# Shaping a minibinder against a Roseburia PqqD family protein

The target is a PqqD family protein from Roseburia, and the sequence used here may be a single domain of it. The site is a patch of strands with adjoining loops, which a 90-residue minibinder covers with its first two helices.

Target sequence: MQKNRYQLRCAAGKYWLLDMEQDGETYRPPLMLNESGAYIFRQYMAGNTADKIAEELATMYGGIADDMRTDVMQFIRQMELQGIL

Starting binder: SRELELVIEIIVDYFLEDPDPSREDARKFAKVAAKMLGLKDEEQAFQQFLKLAKKAKKVIKGEKNPKKRRRKLLKLARKFVRKIIRLANQ

Predicted complex (target, then binder):
């Protein structure tokens, strides 16, 4: 789907993916993401690889990149299955 | 309510990220805000949003204290949200 279809906004201590197209009659409400999910979304949309994102998350949260890579790839797959990525 | 406060905060975040949005982006965002608030008249929502955008731009340009700027934007967004809801209930 188009890069600009979803906008990420910070509100109420959370992150929200807004469907900017809202085509059709059915309202598609905002999708809530936590901080790490929002970071993954932003970095992946900016063209960063899952490996690079995992390295940065490991640095941010004090973990190891291999553990983070599994979580990052699973998040990306879930977003792809939902048609968001 | 909590849903209304969410919309208000999303609008503030929008203008803090892009104080002078393009007309096309503003129209798309106004459509999203209208759907969140229940107003079907997209053109009326867009016109109200343009009025908000002019005021928000002045606040961001004129108020450099971040806390005061955010408070002013919240007040503007709340007024817009109340107006859209009133229109949606006509």
């Amino acid at each position: 789907m188009q890069k600009n279809r979803y906008q990420l906004r910070c509100a109420a201590g959370k992150y929200w993916l807004l469907d900017m197209e809202q085509d059709g009659e059915t309202y598609r409400p905002p999708l809530m993401l936590n901080e790490s999910g929002a970071y993954i979304f932003r970095q992946y949309m900016a063209g960063n690889t899952a490996d690079k994102i995992a390295e940065e998350l490991a640095t941010m949260y004090g973990g190891i990149a291999d553990d983070m890579r599994t979580d990052v790839m699973q998040f990306i797959r879930q977003m792809e299955l939902q048609g968001i990525l | 309510s909590r849903e209304l406060e969410l919309v208000i905060e999303i609008i503030v975040d929008y203008f803090l990220e892009d104080p002078d949005p393009s007309r096309e982006d503003a129209r798309k965002f106004a459509k999203v805000a209208a759907k969140m608030l229940g107003l079907k008249d997209e053109e009326q929502a867009f016109q109200q949003f343009l009025k908000l955008a002019k005021k928000a731009k002045k606040v961001i340009k004129g108020e450099k204290n971040p806390k005061k700027r955010r408070r002013k934007l919240l007040k503007l967004a709340r007024k817009f949200v109340r107006k859209i809801i009133r229109l949606a209930n006509q």

All structures and binding outcomes here are predictions drawn from modeled interfaces, not measurements. Edits are always to the binder, and each mutant is made from and compared with the template, meaning the best design so far.

## The strand face around target R9, L18 and M20

The first mutant is I10Q, in helix 1, where the isoleucine rests against target R9 and L18. It is predicted to bind more weakly. The model cannot place it reliably, but a polar amide is probably a poor partner for leucine and the aliphatic stem of arginine.

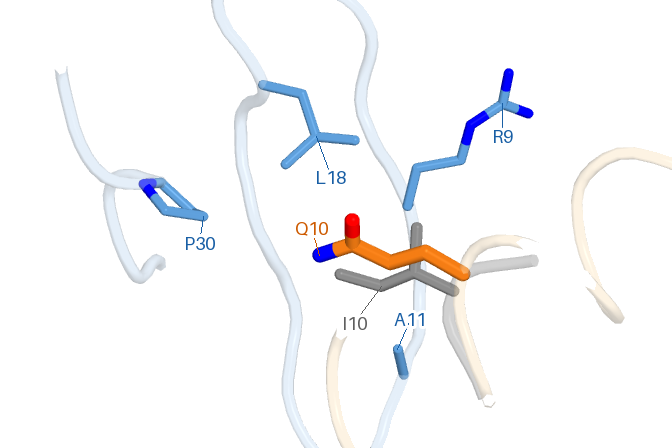
I10Q near target R9, A11, L18 and P30, with the old side chain gray, the new one orange and target residues blue. The close-ups each come from a single predicted structure, whose polar contacts are dashed; the text follows the consensus of the predictions, so the two can differ.

D13L replaces a helix 1 aspartate that forms a salt bridge with target R9, touches target C10 and hydrogen bonds to its backbone. The calculation disfavors it. Its pose is uncertain, though leucine can supply neither the charge nor the side-chain hydrogen bond, which likely explains the loss.

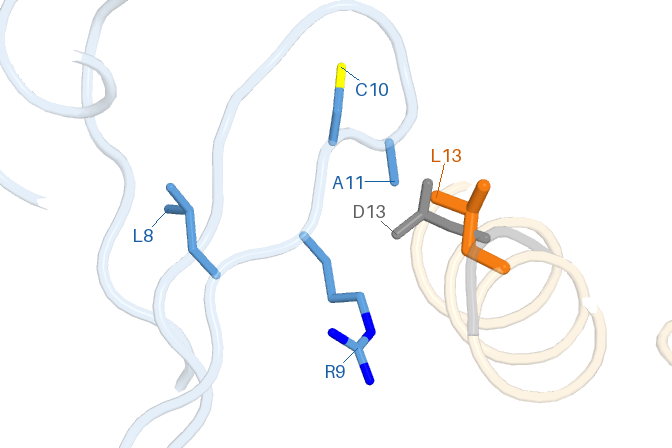
D13L beside target L8, R9, C10 and A11.

In helix 2, F29M changes a phenylalanine lying against target M20. This edit is expected to enhance affinity greatly, and it enters the template. The methionine touches the same residue, so the contacts alone do not explain the gain. Perhaps a flexible hydrophobic chain fits there more easily than a rigid ring.

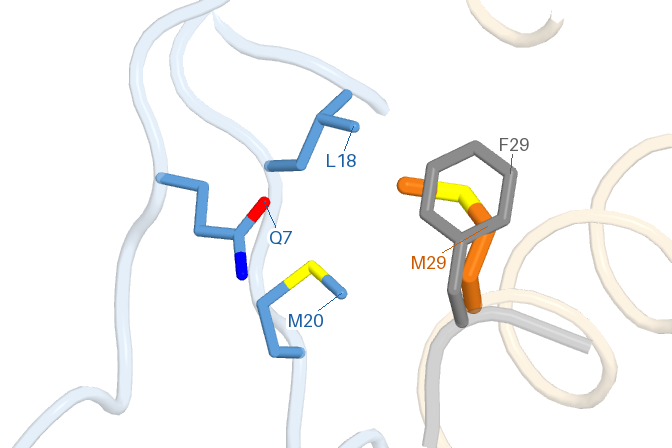
F29M with target Q7, L18 and M20.

The next mutant combines I10E and D13L. In this template, I10 touches target L18, while D13 lies along target R9 and pairs with its charge. Predicted binding is far weaker, and no dependable pose emerges. Putting a carboxylate on a hydrophobic patch while removing one from a salt bridge plausibly hurts at both places.

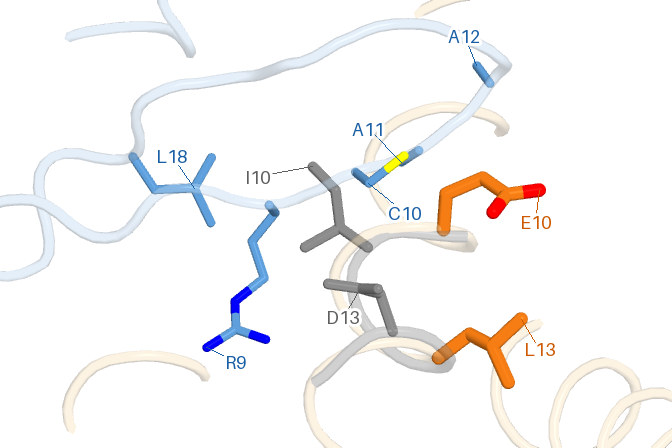
I10E and D13L laid onto the template's pose, with target R9, C10, A11, A12 and L18.

## Helix 1 along target A11 and W16

L6W enlarges a helix 1 leucine that sits against target A11 and W16. The calculation strongly disfavors it. The tryptophan meets target W16 and P30, while binder M36 shifts from target P30 to L18. The big ring seems to displace a neighbor, a reminder that added hydrophobic surface needs room.

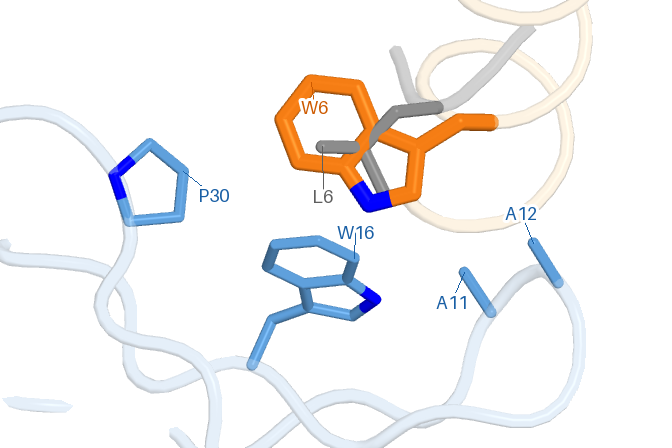
L6W among target A11, A12, W16 and P30.

E9V and K31N come together. E9, in helix 1, touches target A11 and hydrogen bonds to the backbone of target A12; K31, in helix 2, bonds to the backbone of target E21 and leans on target Q22. The pair is expected to reduce affinity sharply. The binding mode is unresolved, but both replacements may be too short to reach those backbone groups, and valine has no polar tip.

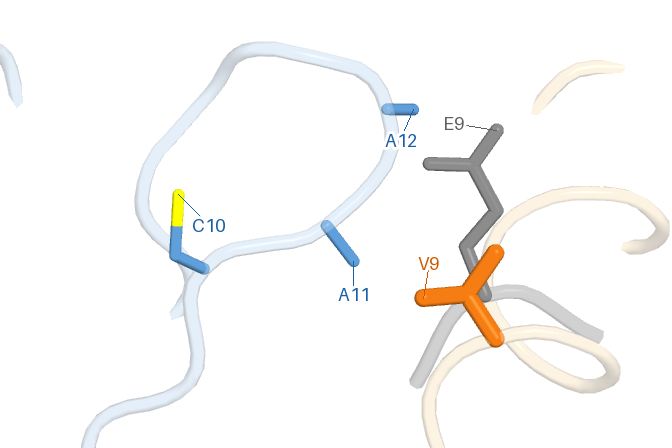
E9V next to target C10, A11 and A12.

I10W puts an indole in place of the isoleucine touching target L18. This mutant is predicted to bind much more weakly and has no trustworthy pose. Taken with the glutamine and glutamate mutants, it suggests that position 10 needs moderate size as well as hydrophobicity.

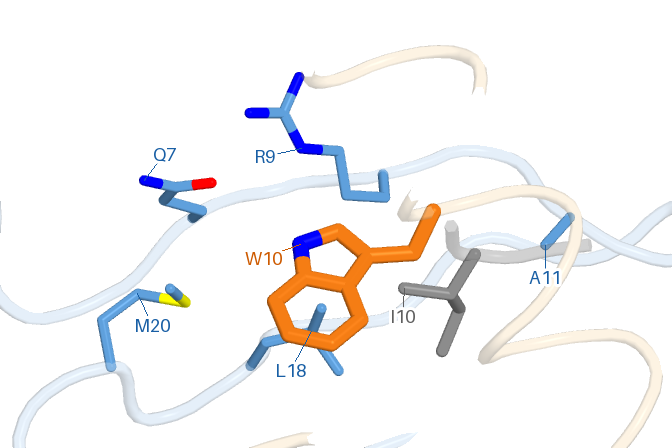
I10W with target Q7, R9, A11, L18 and M20.

## Helix 2 and the target loop from M20 to P30

K28R swaps the helix 2 lysine that forms a salt bridge with target E21. Predicted affinity is essentially unchanged, so the template keeps K28. The arginine gives up that bridge, hydrogen bonds to the backbone of target N4 and touches target M20, while binder D25 gains a hydrogen bond to target Q7. The gains and the loss apparently cancel.

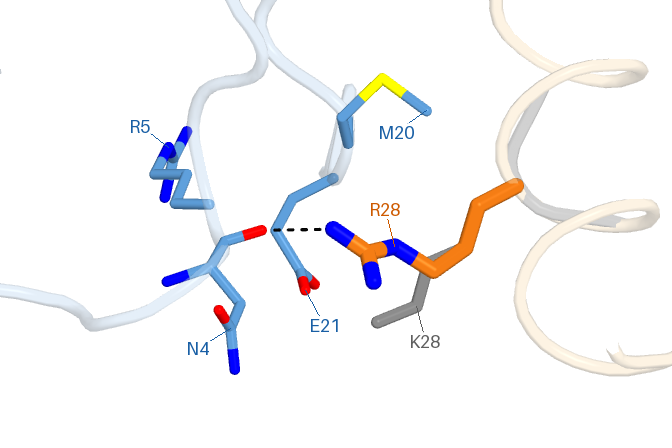
K28R near target N4, R5, M20 and E21.

E5Q and K35R change a helix 1 glutamate with no stable target contact and a helix 2 lysine lying against target Q22 and Y27. The mutant is predicted to bind more tightly, and both edits are carried forward. R35 keeps the lysine's contacts and adds hydrogen bonds to the backbone of target Q22, G24 and T26, while binder K31 gains one to the backbone of target Q22. A guanidinium group suits a loop with exposed carbonyls, so K35R is the likelier contributor, although it is not tested alone.

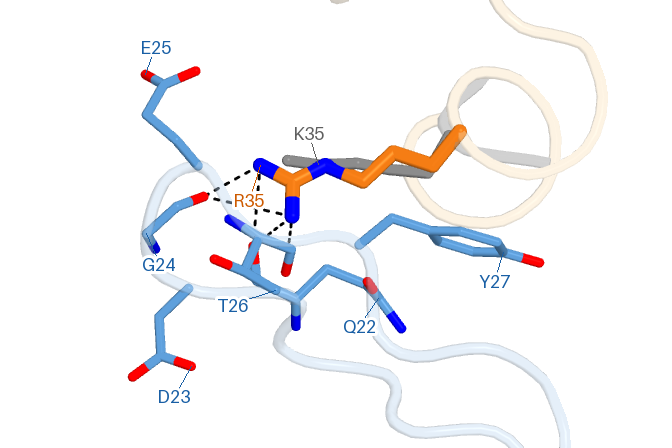
K35R against the target loop from Q22 to Y27.

R35G with M36R changes that arginine and the neighboring methionine, which rests on target Y27 and P30. A large reduction in affinity is expected, and the model settles on no clear arrangement. Glycine has no side chain to offer the loop, and arginine at 36 presumably brings an unwelcome charge to a nonpolar surface.

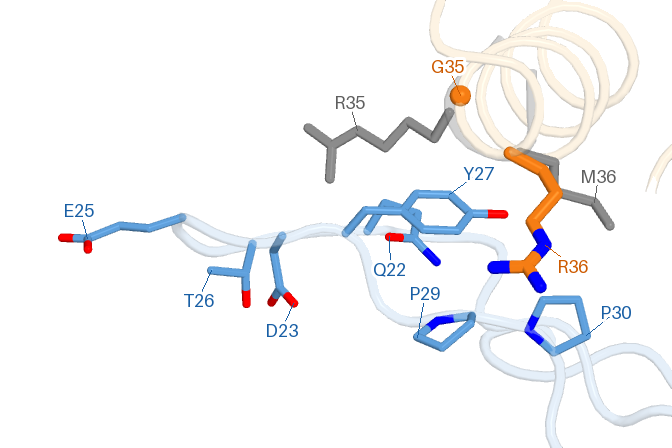
R35G and M36R with target residues including Q22, T26, Y27 and P30.

## Contacts on both helices

E9P and D13W alter the helix 1 acids that hydrogen bond to the target backbone at A12 and C10, with D13 also holding target R9. The combination is heavily disfavored by the calculation. No reliable complex is available to inspect, but proline probably disturbs the helix, and tryptophan replaces a compact anion with neutral bulk.

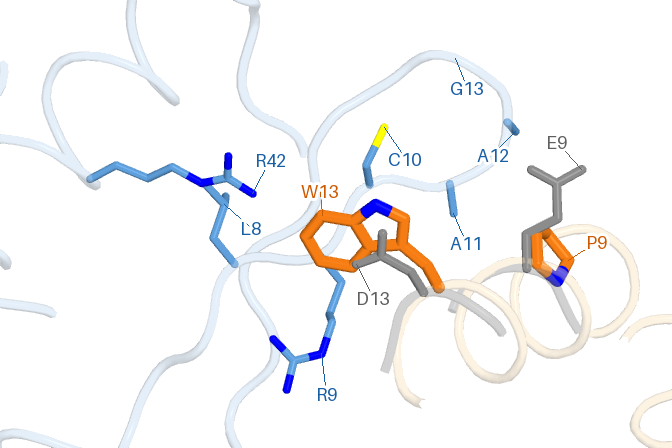
E9P and D13W with target L8 through G13 and R42.

In helix 2, K28A and M29I replace the salt bridge partner of target E21 and the methionine against target M20. Much weaker binding is predicted, with the pose left in doubt. Since K28R loses the same bridge at no apparent cost, the stiff, branched isoleucine is a suspect. However, arginine makes substitute contacts that alanine cannot, so either edit could be responsible.

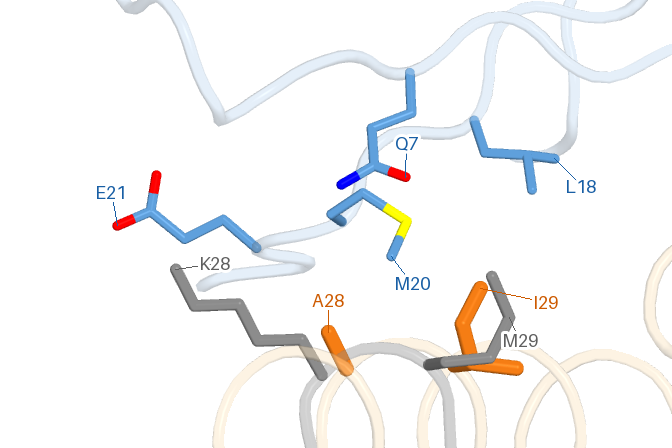
K28A and M29I beside target Q7, L18, M20 and E21.

D25G removes a helix 2 side chain that has no lasting contact with the target. The calculation rates it about level with the template, which keeps D25. Glycine makes no contact either, suggesting that this position contributes little.

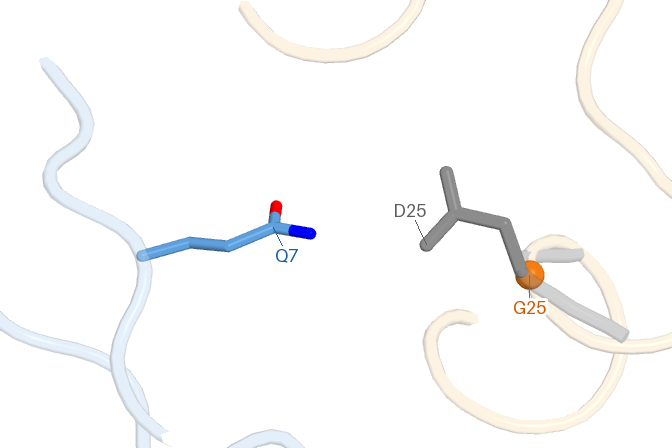
D25G near target Q7.

R35T and M36L return to the arginine that bonds to the target loop's backbone and the methionine on target Y27 and P30. Together they are expected to reduce affinity greatly, and the mutant cannot be placed with confidence. Threonine is probably too short to reach the loop, and leucine may not reproduce methionine's fit.

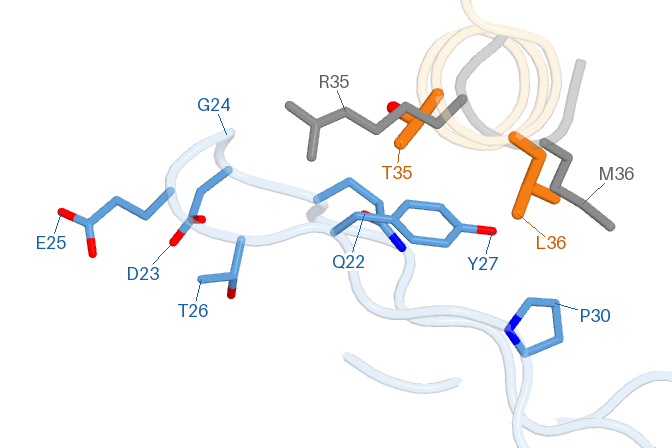
R35T and M36L with target Q22 through Y27 and P30.

R35L and M36I put branched hydrophobic residues at those same loop-facing positions. The calculation strongly disfavors this pair. L35 still touches target Q22 and Y27, and I36 still meets target Y27 and P30, but the arginine's hydrogen bonds are gone. In helix 1, L6 loses target A11, and D13 loses its backbone-mediated hydrogen bonds with target R9 and C10. Nonpolar contact alone seems insufficient at this loop, and changes here may shift how the whole binder sits.

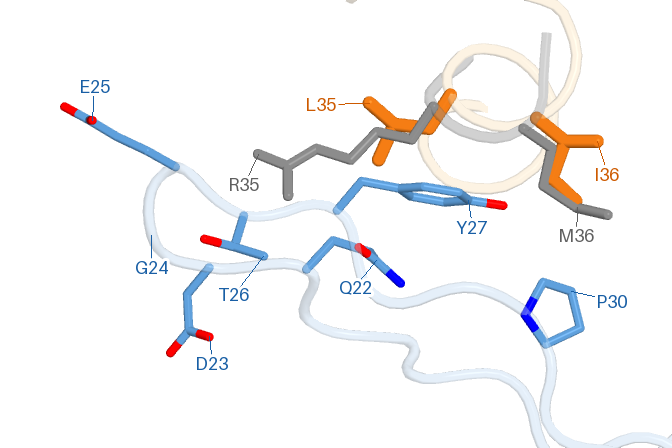
R35L and M36I facing target Q22 through Y27 and P30.

## Helix 4, away from the site

R82K and R86K exchange helix 4 arginines that make no steady contact with the target. Predicted binding stays about the same, and the template is unchanged. The lysines are also out of contact, as expected for conservative edits far from the interface.

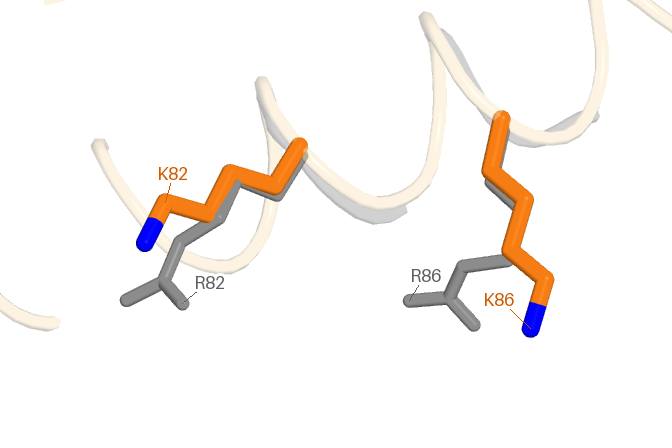
R82K and R86K, with no target residue close enough to draw.

## Around target R9, M20 and Q22

I8A and E17D both lie in helix 1, where I8 has no persistent target contact and E17 forms a salt bridge with target R9. The calculation favors this mutant, which becomes the template. A8 stays out of contact, while D17 keeps the bridge and also sits snugly against target R9. The shorter acid may hold the arginine more closely, though an indirect effect of I8A cannot be excluded.

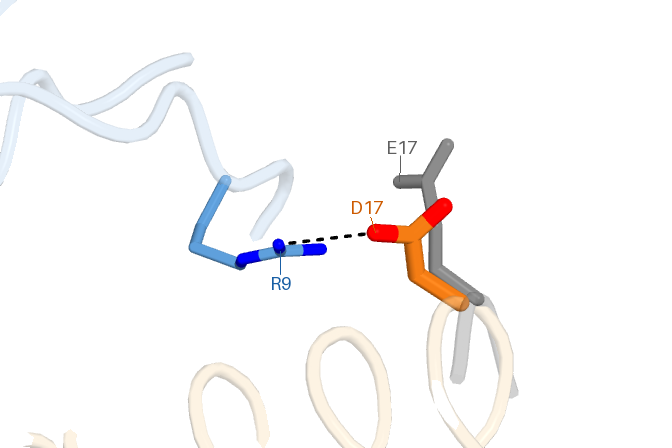
E17D beside target R9.

Y14F and V32A trim a helix 1 tyrosine that only grazes target Q7 and R9, and a helix 2 valine that touches target M20. The mutant is predicted to bind far more weakly. F14 lies against target R9, A32 contacts target L18 instead of M20, and binder M36 also reaches target L18. Meanwhile, I10 loses target L18 and D13 loses its hold on target C10. A plausible reading is that the smaller residue at 32 lets the helices resettle unfavorably, but the two edits are not separated.

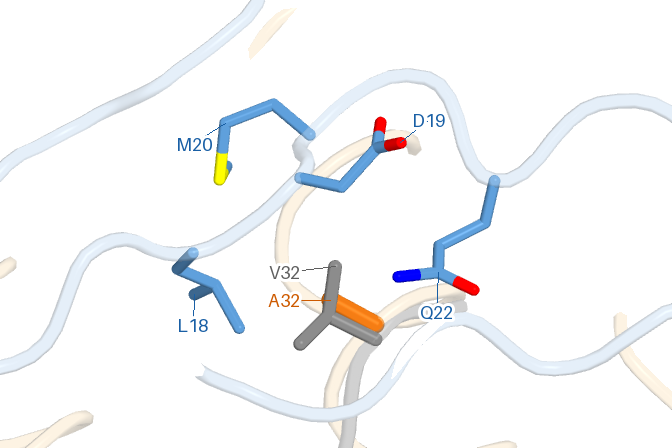
V32A with target L18, D19, M20 and Q22.

D25L and R35K, both in helix 2, change the noncontacting aspartate and the arginine that now touches target Q22 and Y27 and bonds to the backbone of target Q22 and G24. They are expected to reduce affinity, and neither is kept. L25 makes no stable contact, while K35 retains the packing without the hydrogen bonds. Given the neutral D25G and the earlier gain in the mutant carrying K35R, losing arginine is the more likely cause.

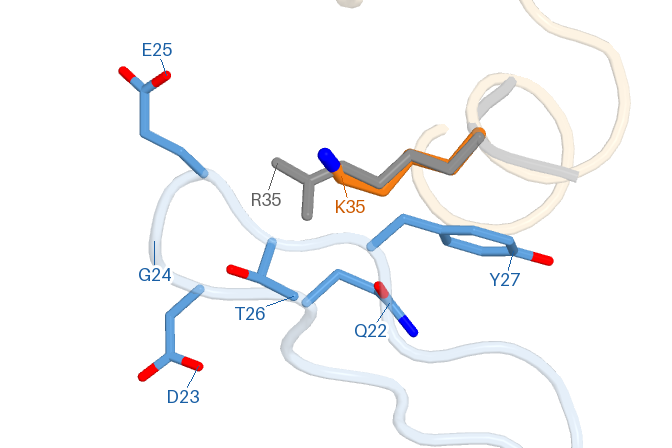
R35K alongside target Q22 through Y27.

## The whole interface

The best design of the series carries E5Q, I8A, E17D, F29M and K35R. It is predicted to bind far more tightly than the starting binder, and its interface is modeled with confidence.

Final binder: SRELQLVAEIIVDYFLDDPDPSREDARKMAKVAARMLGLKDEEQAFQQFLKLAKKAKKVIKGEKNPKKRRRKLLKLARKFVRKIIRLANQ

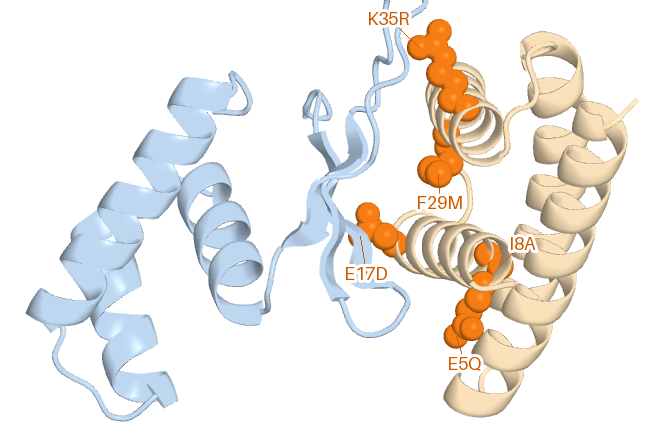
The final complex, with the target pale blue, the binder pale orange and side chains that differ from the start as orange spheres.

On helix 1, the predictions favor acids around a compact hydrophobic center. Short carboxylates at 13 and 17 pair with target R9, while D13 and E9 hydrogen bond to the target backbone at C10 and A12. Medium-sized aliphatic residues at 6 and 10 cover target A11, W16 and L18.

On helix 2, they favor a flexible methionine at 29 against target L18 and M20, and an arginine at 35 that can both lie on target Y27 and donate hydrogen bonds to the loop backbone. V32 on target M20, M36 on target Y27 and P30, and K31 at target Q22 look worth keeping, although they are only changed in paired edits. Position 28 accepts lysine or arginine, and glycine at 25 or lysines at 82 and 86 make little predicted difference.

The calculation argues against tryptophan at 6 or 10, a polar residue at 10 and loss of the acid at 13. With the caution due to paired edits, it also disfavors valine or proline at 9, shrinking 32, and replacing the long side chains at 29, 35 and 36 with short or branched ones.